The target is a DUF2577 domain-containing protein from Ammoniphilus.

Target sequence: MEHQIIDLVTQWMKQQEHRSILISKEEDGDLDQVSLTLEDITLGKLERPDPDGYVSPQSLLFHGQGQVINETSGPLPQDVYEIPLFGTWITQNKGDSFQIRTERGIYTIQPH

Starting minibinder sequence: RLRKKFRTKDGIDVTVYVDRRGNFLIEISDGVLVFIPRPPDVVIDPDDPEDLRAVVDRALEFLR

Here is the predicted structure of the unmutated complex.
Amino acid sequence: MEHQIIDLVTQWMKQQEHRSILISKEEDGDLDQVSLTLEDITLGKLERPDPDGYVSPQSLLFHGQGQVINETSGPLPQDVYEIPLFGTWITQNKGDSFQIRTERGIYTIQPH
Amino acid sequence: RLRKKFRTKDGIDVTVYVDRRGNFLIEISDGVLVFIPRPPDVVIDPDDPEDLRAVVDRALEFLR
Repeated sequence: MEHQIIDLVTQWMKQQEHRSILISKEEDGDLDQVSLTLEDITLGKLERPDPDGYVSPQSLLFHGQGQVINETSGPLPQDVYEIPLFGTWITQNKGDSFQIRTERGIYTIQPH
Repeated sequence: RLRKKFRTKDGIDVTVYVDRRGNFLIEISDGVLVFIPRPPDVVIDPDDPEDLRAVVDRALEFLR
């Protein structure tokens, strides 16, 4: 079921005709941005500690070389951007952008 | 496993998927997906049209 998000995001990406994207995350008034030359989109989990030990959610993984665009600019660690799909989530193709809304933030993917 | 199509009062076509764990995925036209995990405190019968309508109405409220 969750793999349908891959199909939608990939379809939107094909309409953009290039792979340079900006991913913006909004959470609680904070804005974090990453630019990325997209190579692949997968559904999976990054290896990380889970201190609660509960069922870990799947994540939407944007693979590519990128750069964090904020006060502490630097390369994207591990060449991957992770959008965790916690709880209720919503995707929306807005045409000029693709939006993923989760309980942990609103992510906007757009051409850069 | 369950896949059911229907039309909302506002004329919106939706497809509802339910997996074995009771999670819902609602596909609304033109690339909108809403994922709703199974609520722990509520029994939802995916074969009951009123229960399915309630799930879809909840999904549409998230879009607003």

Every structure and outcome here is a computed prediction, untested by experiment.

If we make Y17W, do we lose predicted affinity? Binder Y17, on strand 2, only brushes target M1 and Q4.

Prediction: No, affinity is about the same. Tryptophan lies more fully against both, but the extra contact brings no evident benefit. The starting design remains the baseline.

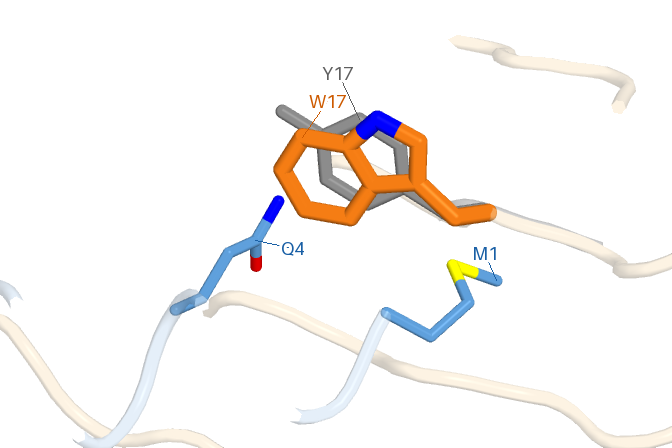
Y17W beside target M1 and Q4, with the old side chain gray, the new one orange and the target blue. Each close-up shows one of several predicted models, with close polar atoms joined by dashes; the discussion ignores those that don't recur across predictions.

Is F24M/L33F affinity-enhancing, affinity-reducing or neutral? Binder F24, on strand 3, grazes target M1. L33, on strand 4, rests against target Q4 and L8 and hydrogen-bonds to T91.

Prediction: Neutral, so the baseline stands. F33 keeps L8 and its backbone pairing with T91, but loses Q4 and a second bond to T91. M24 still grazes M1, and binder P37 leaves target T88. These losses appear tolerable.

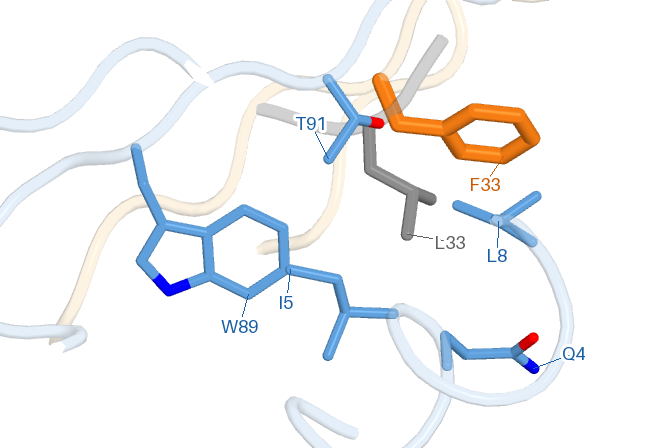
L33F among target Q4, I5, L8, W89 and T91.

Does N23V/L33F leave predicted binding unchanged? Binder N23, on strand 3, hardly reaches target M1, and L33 again starts against Q4, L8 and T91.

Prediction: Yes, essentially unchanged, and neither change is kept. Valine adds nonpolar contact with M1, while F33 gives up the same contacts as before.

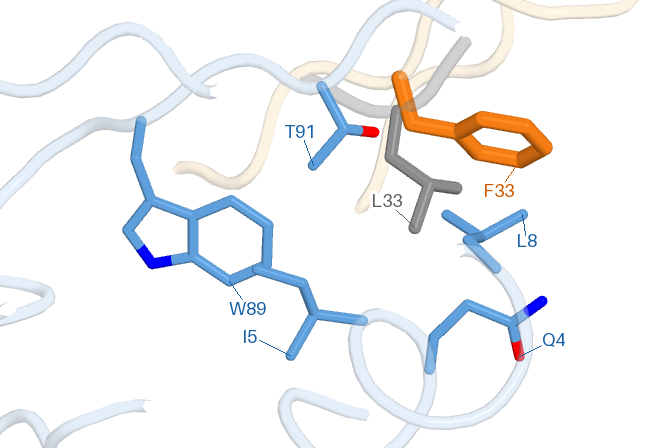
L33F with target Q4, I5, L8, W89 and T91.

If we make V34I, does predicted affinity fall? Binder V34, on strand 4, sits against target I90.

Prediction: No, it holds, and valine stays. Isoleucine meets the same I90, suggesting that either branched hydrophobic side chain suits this spot.

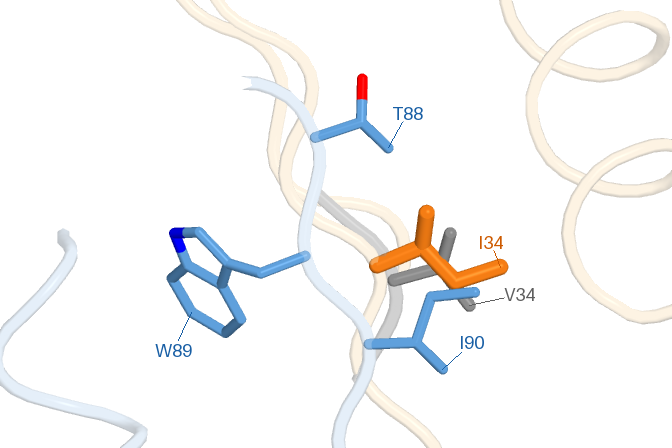
V34I beside target T88, W89 and I90.

How would you classify R1S/A54I? Neither binder R1, at the chain's start, nor A54, in the helix, has a lasting target contact.

Prediction: Affinity-enhancing, and this becomes the baseline. Neither new residue contacts the target steadily, though binder L25 now reaches target W89. The effect may work through the binder's own fold, and we cannot credit either change alone.

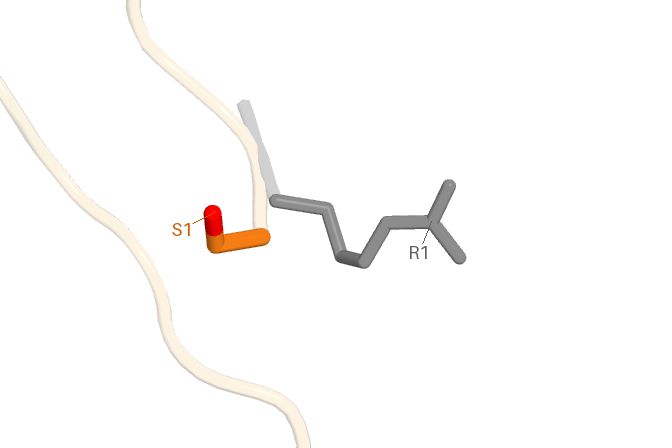
R1S, with no target residue near enough to draw.

Does F24I/I36V leave predicted binding as it is? Binder F24 skims target M1, and I36, on strand 4, skims T88.

Prediction: No, binding goes down, and the pair is dropped. Both light contacts persist, while binder Y17 loses target Q4. The smaller side chains may support the binder's sheet less well, but the contacts leave the cause uncertain.

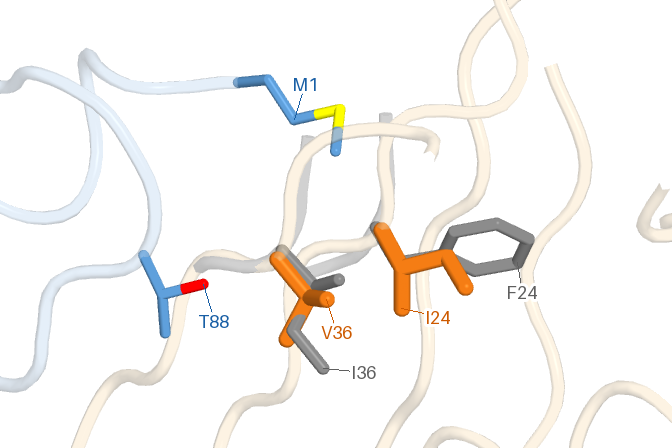
F24I/I36V with target M1 and T88.

If we make F35Q, do we lose predicted affinity? Binder F35, on strand 4, lies against target M1, E2 and W89, and pairs backbones with W89.

Prediction: Yes, affinity falls sharply, so phenylalanine stays. Glutamine keeps the W89 contacts and adds hydrogen bonds to W89 and the G87 backbone, but loses M1 and E2. Binder L33 gains W89, while L25 loses Q4. Polar bonds apparently cannot replace a nonpolar ring between methionine and tryptophan.

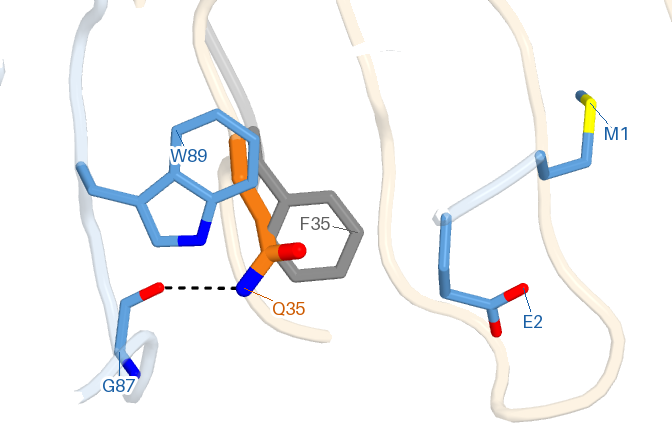
F35Q among target M1, E2, G87 and W89.

Is F62A affinity-enhancing, affinity-reducing or neutral? Binder F62, late in the helix, leans on target T88 and I90, and its backbone hydrogen-bonds to R101.

Prediction: Affinity-enhancing, and it joins the baseline. Alanine keeps only the R101 bond, while binder Y17 gains a hydrogen bond to target Q4. Perhaps the bulky ring keeps the partners from settling together, so that less contact here gives a better fit.

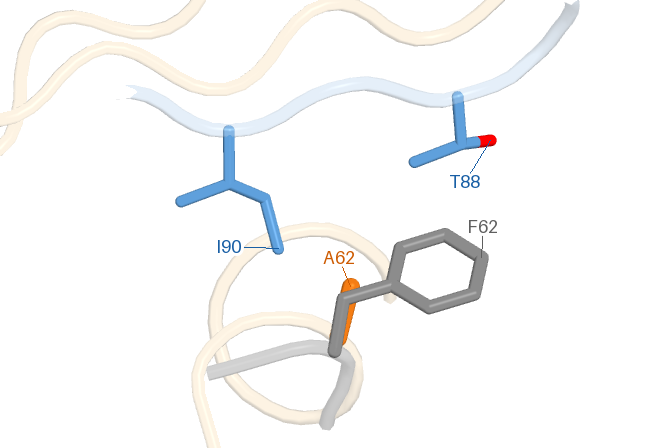
F62A beside target T88 and I90.

Does N23W/L33Y leave predicted binding unchanged? Binder N23 grazes target M1, while L33 contacts Q4, L8 and T91.

Prediction: No, binding goes down, and the baseline stands. W23 covers M1 and E2, and Y33 loses Q4 and one T91 bond. Binder Y17 also loses Q4, and L25 loses W89. Since F33 sheds the same contacts without evident cost, the tyrosine hydroxyl or the bulk of W23 may be responsible.

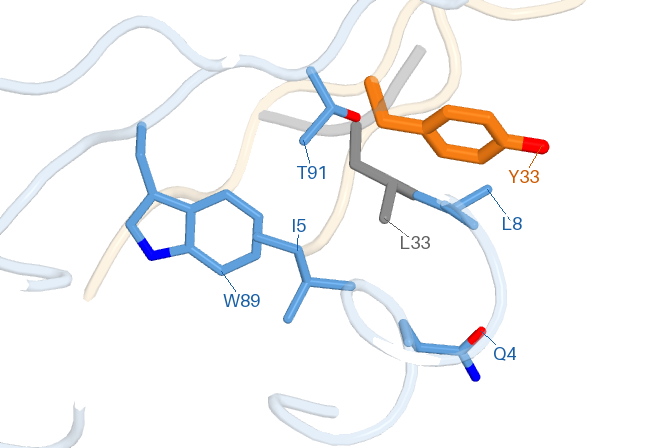
L33Y among target Q4, I5, L8, W89 and T91.

If we make N23D, is predicted affinity lost? Binder N23 still has only its faint contact with target M1.

Prediction: No, affinity is about level, and asparagine stays. Aspartate touches M1 just as lightly. Binder Y17 loses its hydrogen bond to target Q4, which suggests that bond is dispensable.

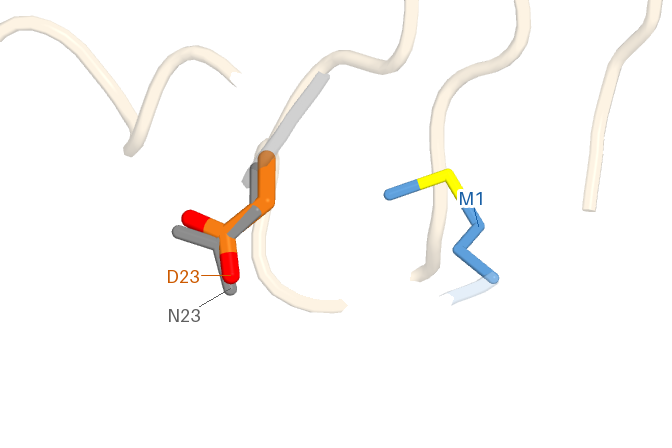
N23D beside target M1.

Which class does L33M/I36V belong to? Binder L33 meets target Q4, L8 and T91, and I36 just reaches T88.

Prediction: Affinity-reducing, so it is set aside. M33 keeps Q4, L8 and the backbone pairing but loses the second T91 bond. V36 still skims T88, and binder Y17 loses its Q4 bond. I36V now appears in two weakened variants, making it a suspect, though it is never tested alone.

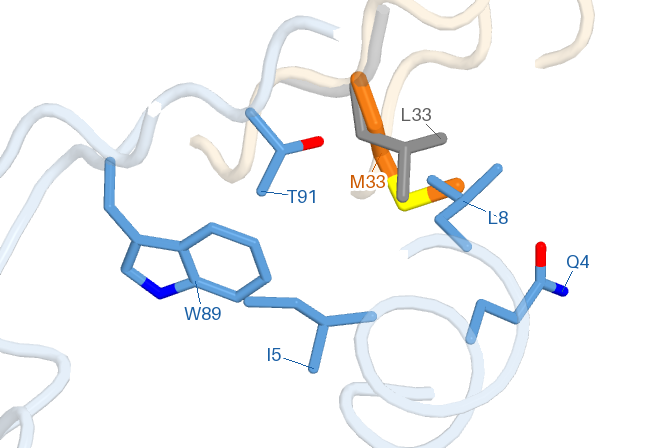
L33M among target Q4, I5, L8, W89 and T91.

Is predicted binding unchanged by F35Y/P37V? Binder F35 contacts target M1 and W89, and P37, in the loop after strand 4, rests on G87 and T88.

Prediction: No, binding goes down, and neither is kept. Y35 holds W89 but loses M1. V37 keeps G87 and trades packing on T88 for a backbone hydrogen bond to it. Losing M1 echoes F35Q, although removing the rigid proline could also matter.

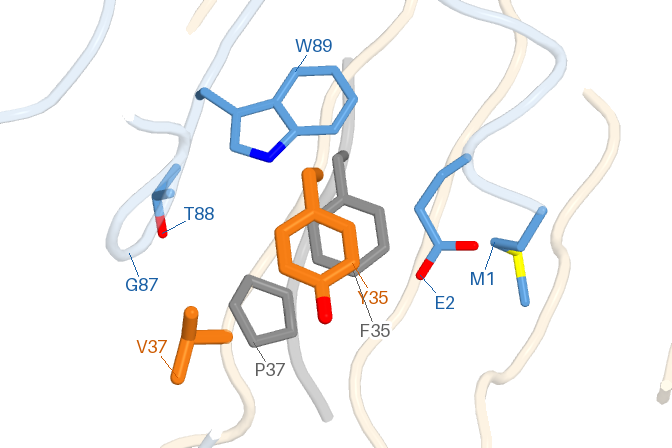
F35Y/P37V with target M1, E2, G87, T88 and W89.

If we make E27Q/G31S, do we lose predicted affinity? Binder E27, on strand 3, has no steady target contact, and G31, in the following loop, pairs backbones with target N93.

Prediction: No, we gain it, and the pair enters the baseline. Q27 brushes target Q4 and S31 keeps the N93 bond, while binder Y17 loses its Q4 bond and L33 its second T91 bond. Removing a charge or restraining the loop might help, but the contacts do not explain the gain.

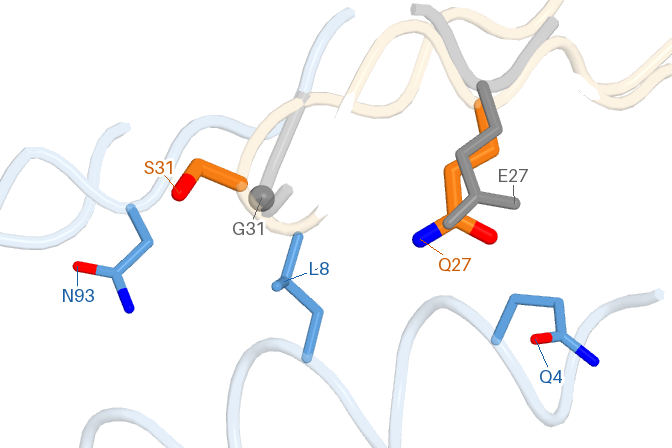
E27Q/G31S with target Q4, L8 and N93.

Is V32T affinity-enhancing, affinity-reducing or neutral? Binder V32, on strand 4, lies against target Q92.

Prediction: Neutral, and valine stays. Threonine has much the same shape and keeps the contact, and the polar Q92 probably tolerates its hydroxyl.

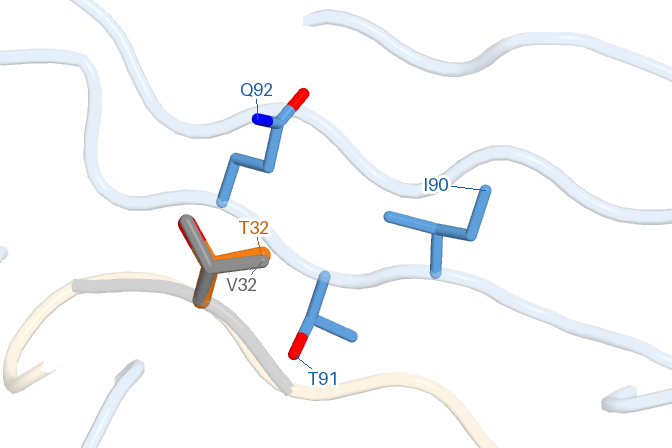
V32T beside target I90, T91 and Q92.

Does P37K/L63F leave predicted binding unchanged? Binder P37 sits on target G87 and T88, and L63, near the helix's end, on I90.

Prediction: No, binding drops steeply, and the baseline stands. K37 keeps only G87, and F63 moves from I90 to Q92. Losing a compact proline or a well-matched hydrophobic contact could each contribute.

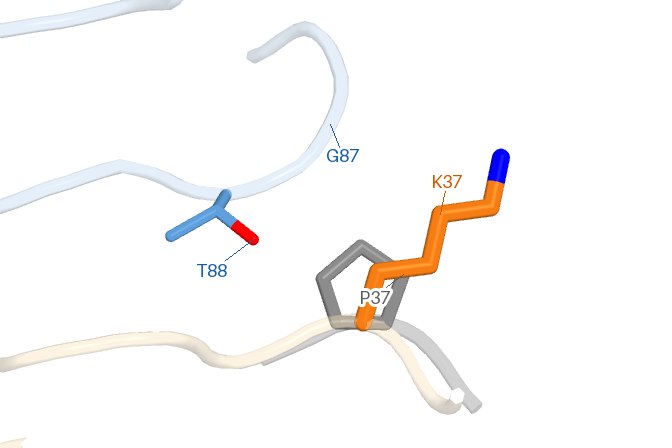
P37K beside target G87 and T88.

If we make D19E, does predicted affinity suffer? Binder D19, on strand 2, rests against target M1.

Prediction: No, it is roughly maintained, and aspartate stays. The longer glutamate keeps that contact and hydrogen-bonds to the M1 backbone. Binder Y17 loses M1 and L33 loses L8, which may offset the new bond.

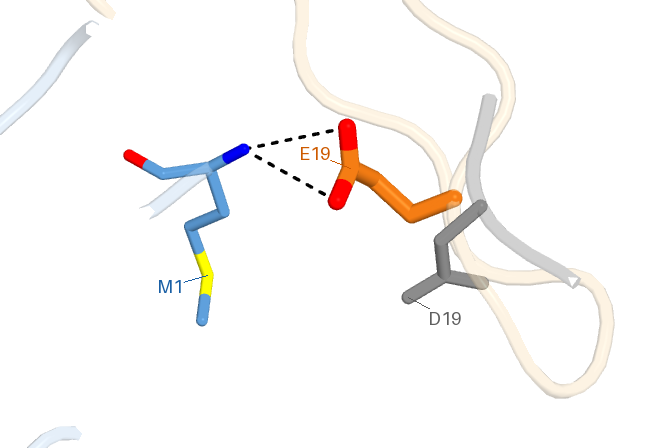
D19E beside target M1.

The best design carries R1S/E27Q/G31S/A54I/F62A. It is predicted to bind far better than the start, with a confidently modelled interface.

Final sequence: SLRKKFRTKDGIDVTVYVDRRGNFLIQISDSVLVFIPRPPDVVIDPDDPEDLRIVVDRALEALR

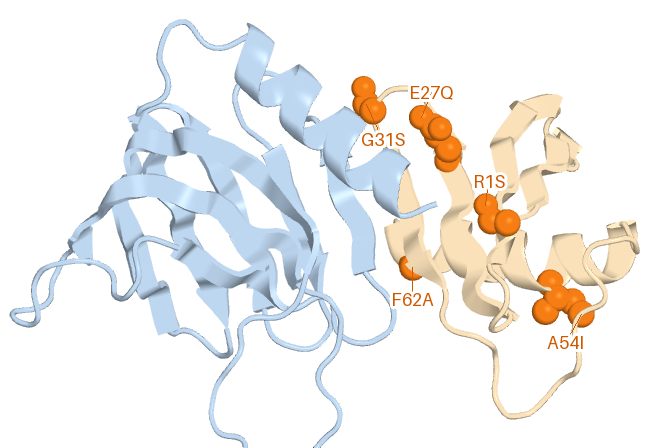
The final complex, with the target pale blue, the binder pale orange and the changed side chains as orange spheres.

So what does this target want? The predictions favor a binder that runs a strand along the target's own, with binder positions 31, 33 and 35 pairing backbones with target N93, T91 and W89. They favor phenylalanine at 35, between target M1 and W89, supported by binder L25, with Y17 and D19 also covering M1. Position 33 suits leucine against target Q4, I5 and L8, and tolerates phenylalanine. Target I90 is best served by aliphatic side chains, valine or isoleucine at 34 and leucine at 63. Position 32 accepts valine or threonine, proline at 37 fits target G87 and T88, and small alanine beats phenylalanine at 62.

The clearest thing to avoid is a polar side chain like glutamine at 35. Replacing P37 or L63, shortening I36 and pairing W23 with Y33 also look unfavorable, though that evidence comes only from double changes. Extra contacts around M1 bring no predicted gain by themselves, while changes away from the interface, as at 1 and 54 together, can help.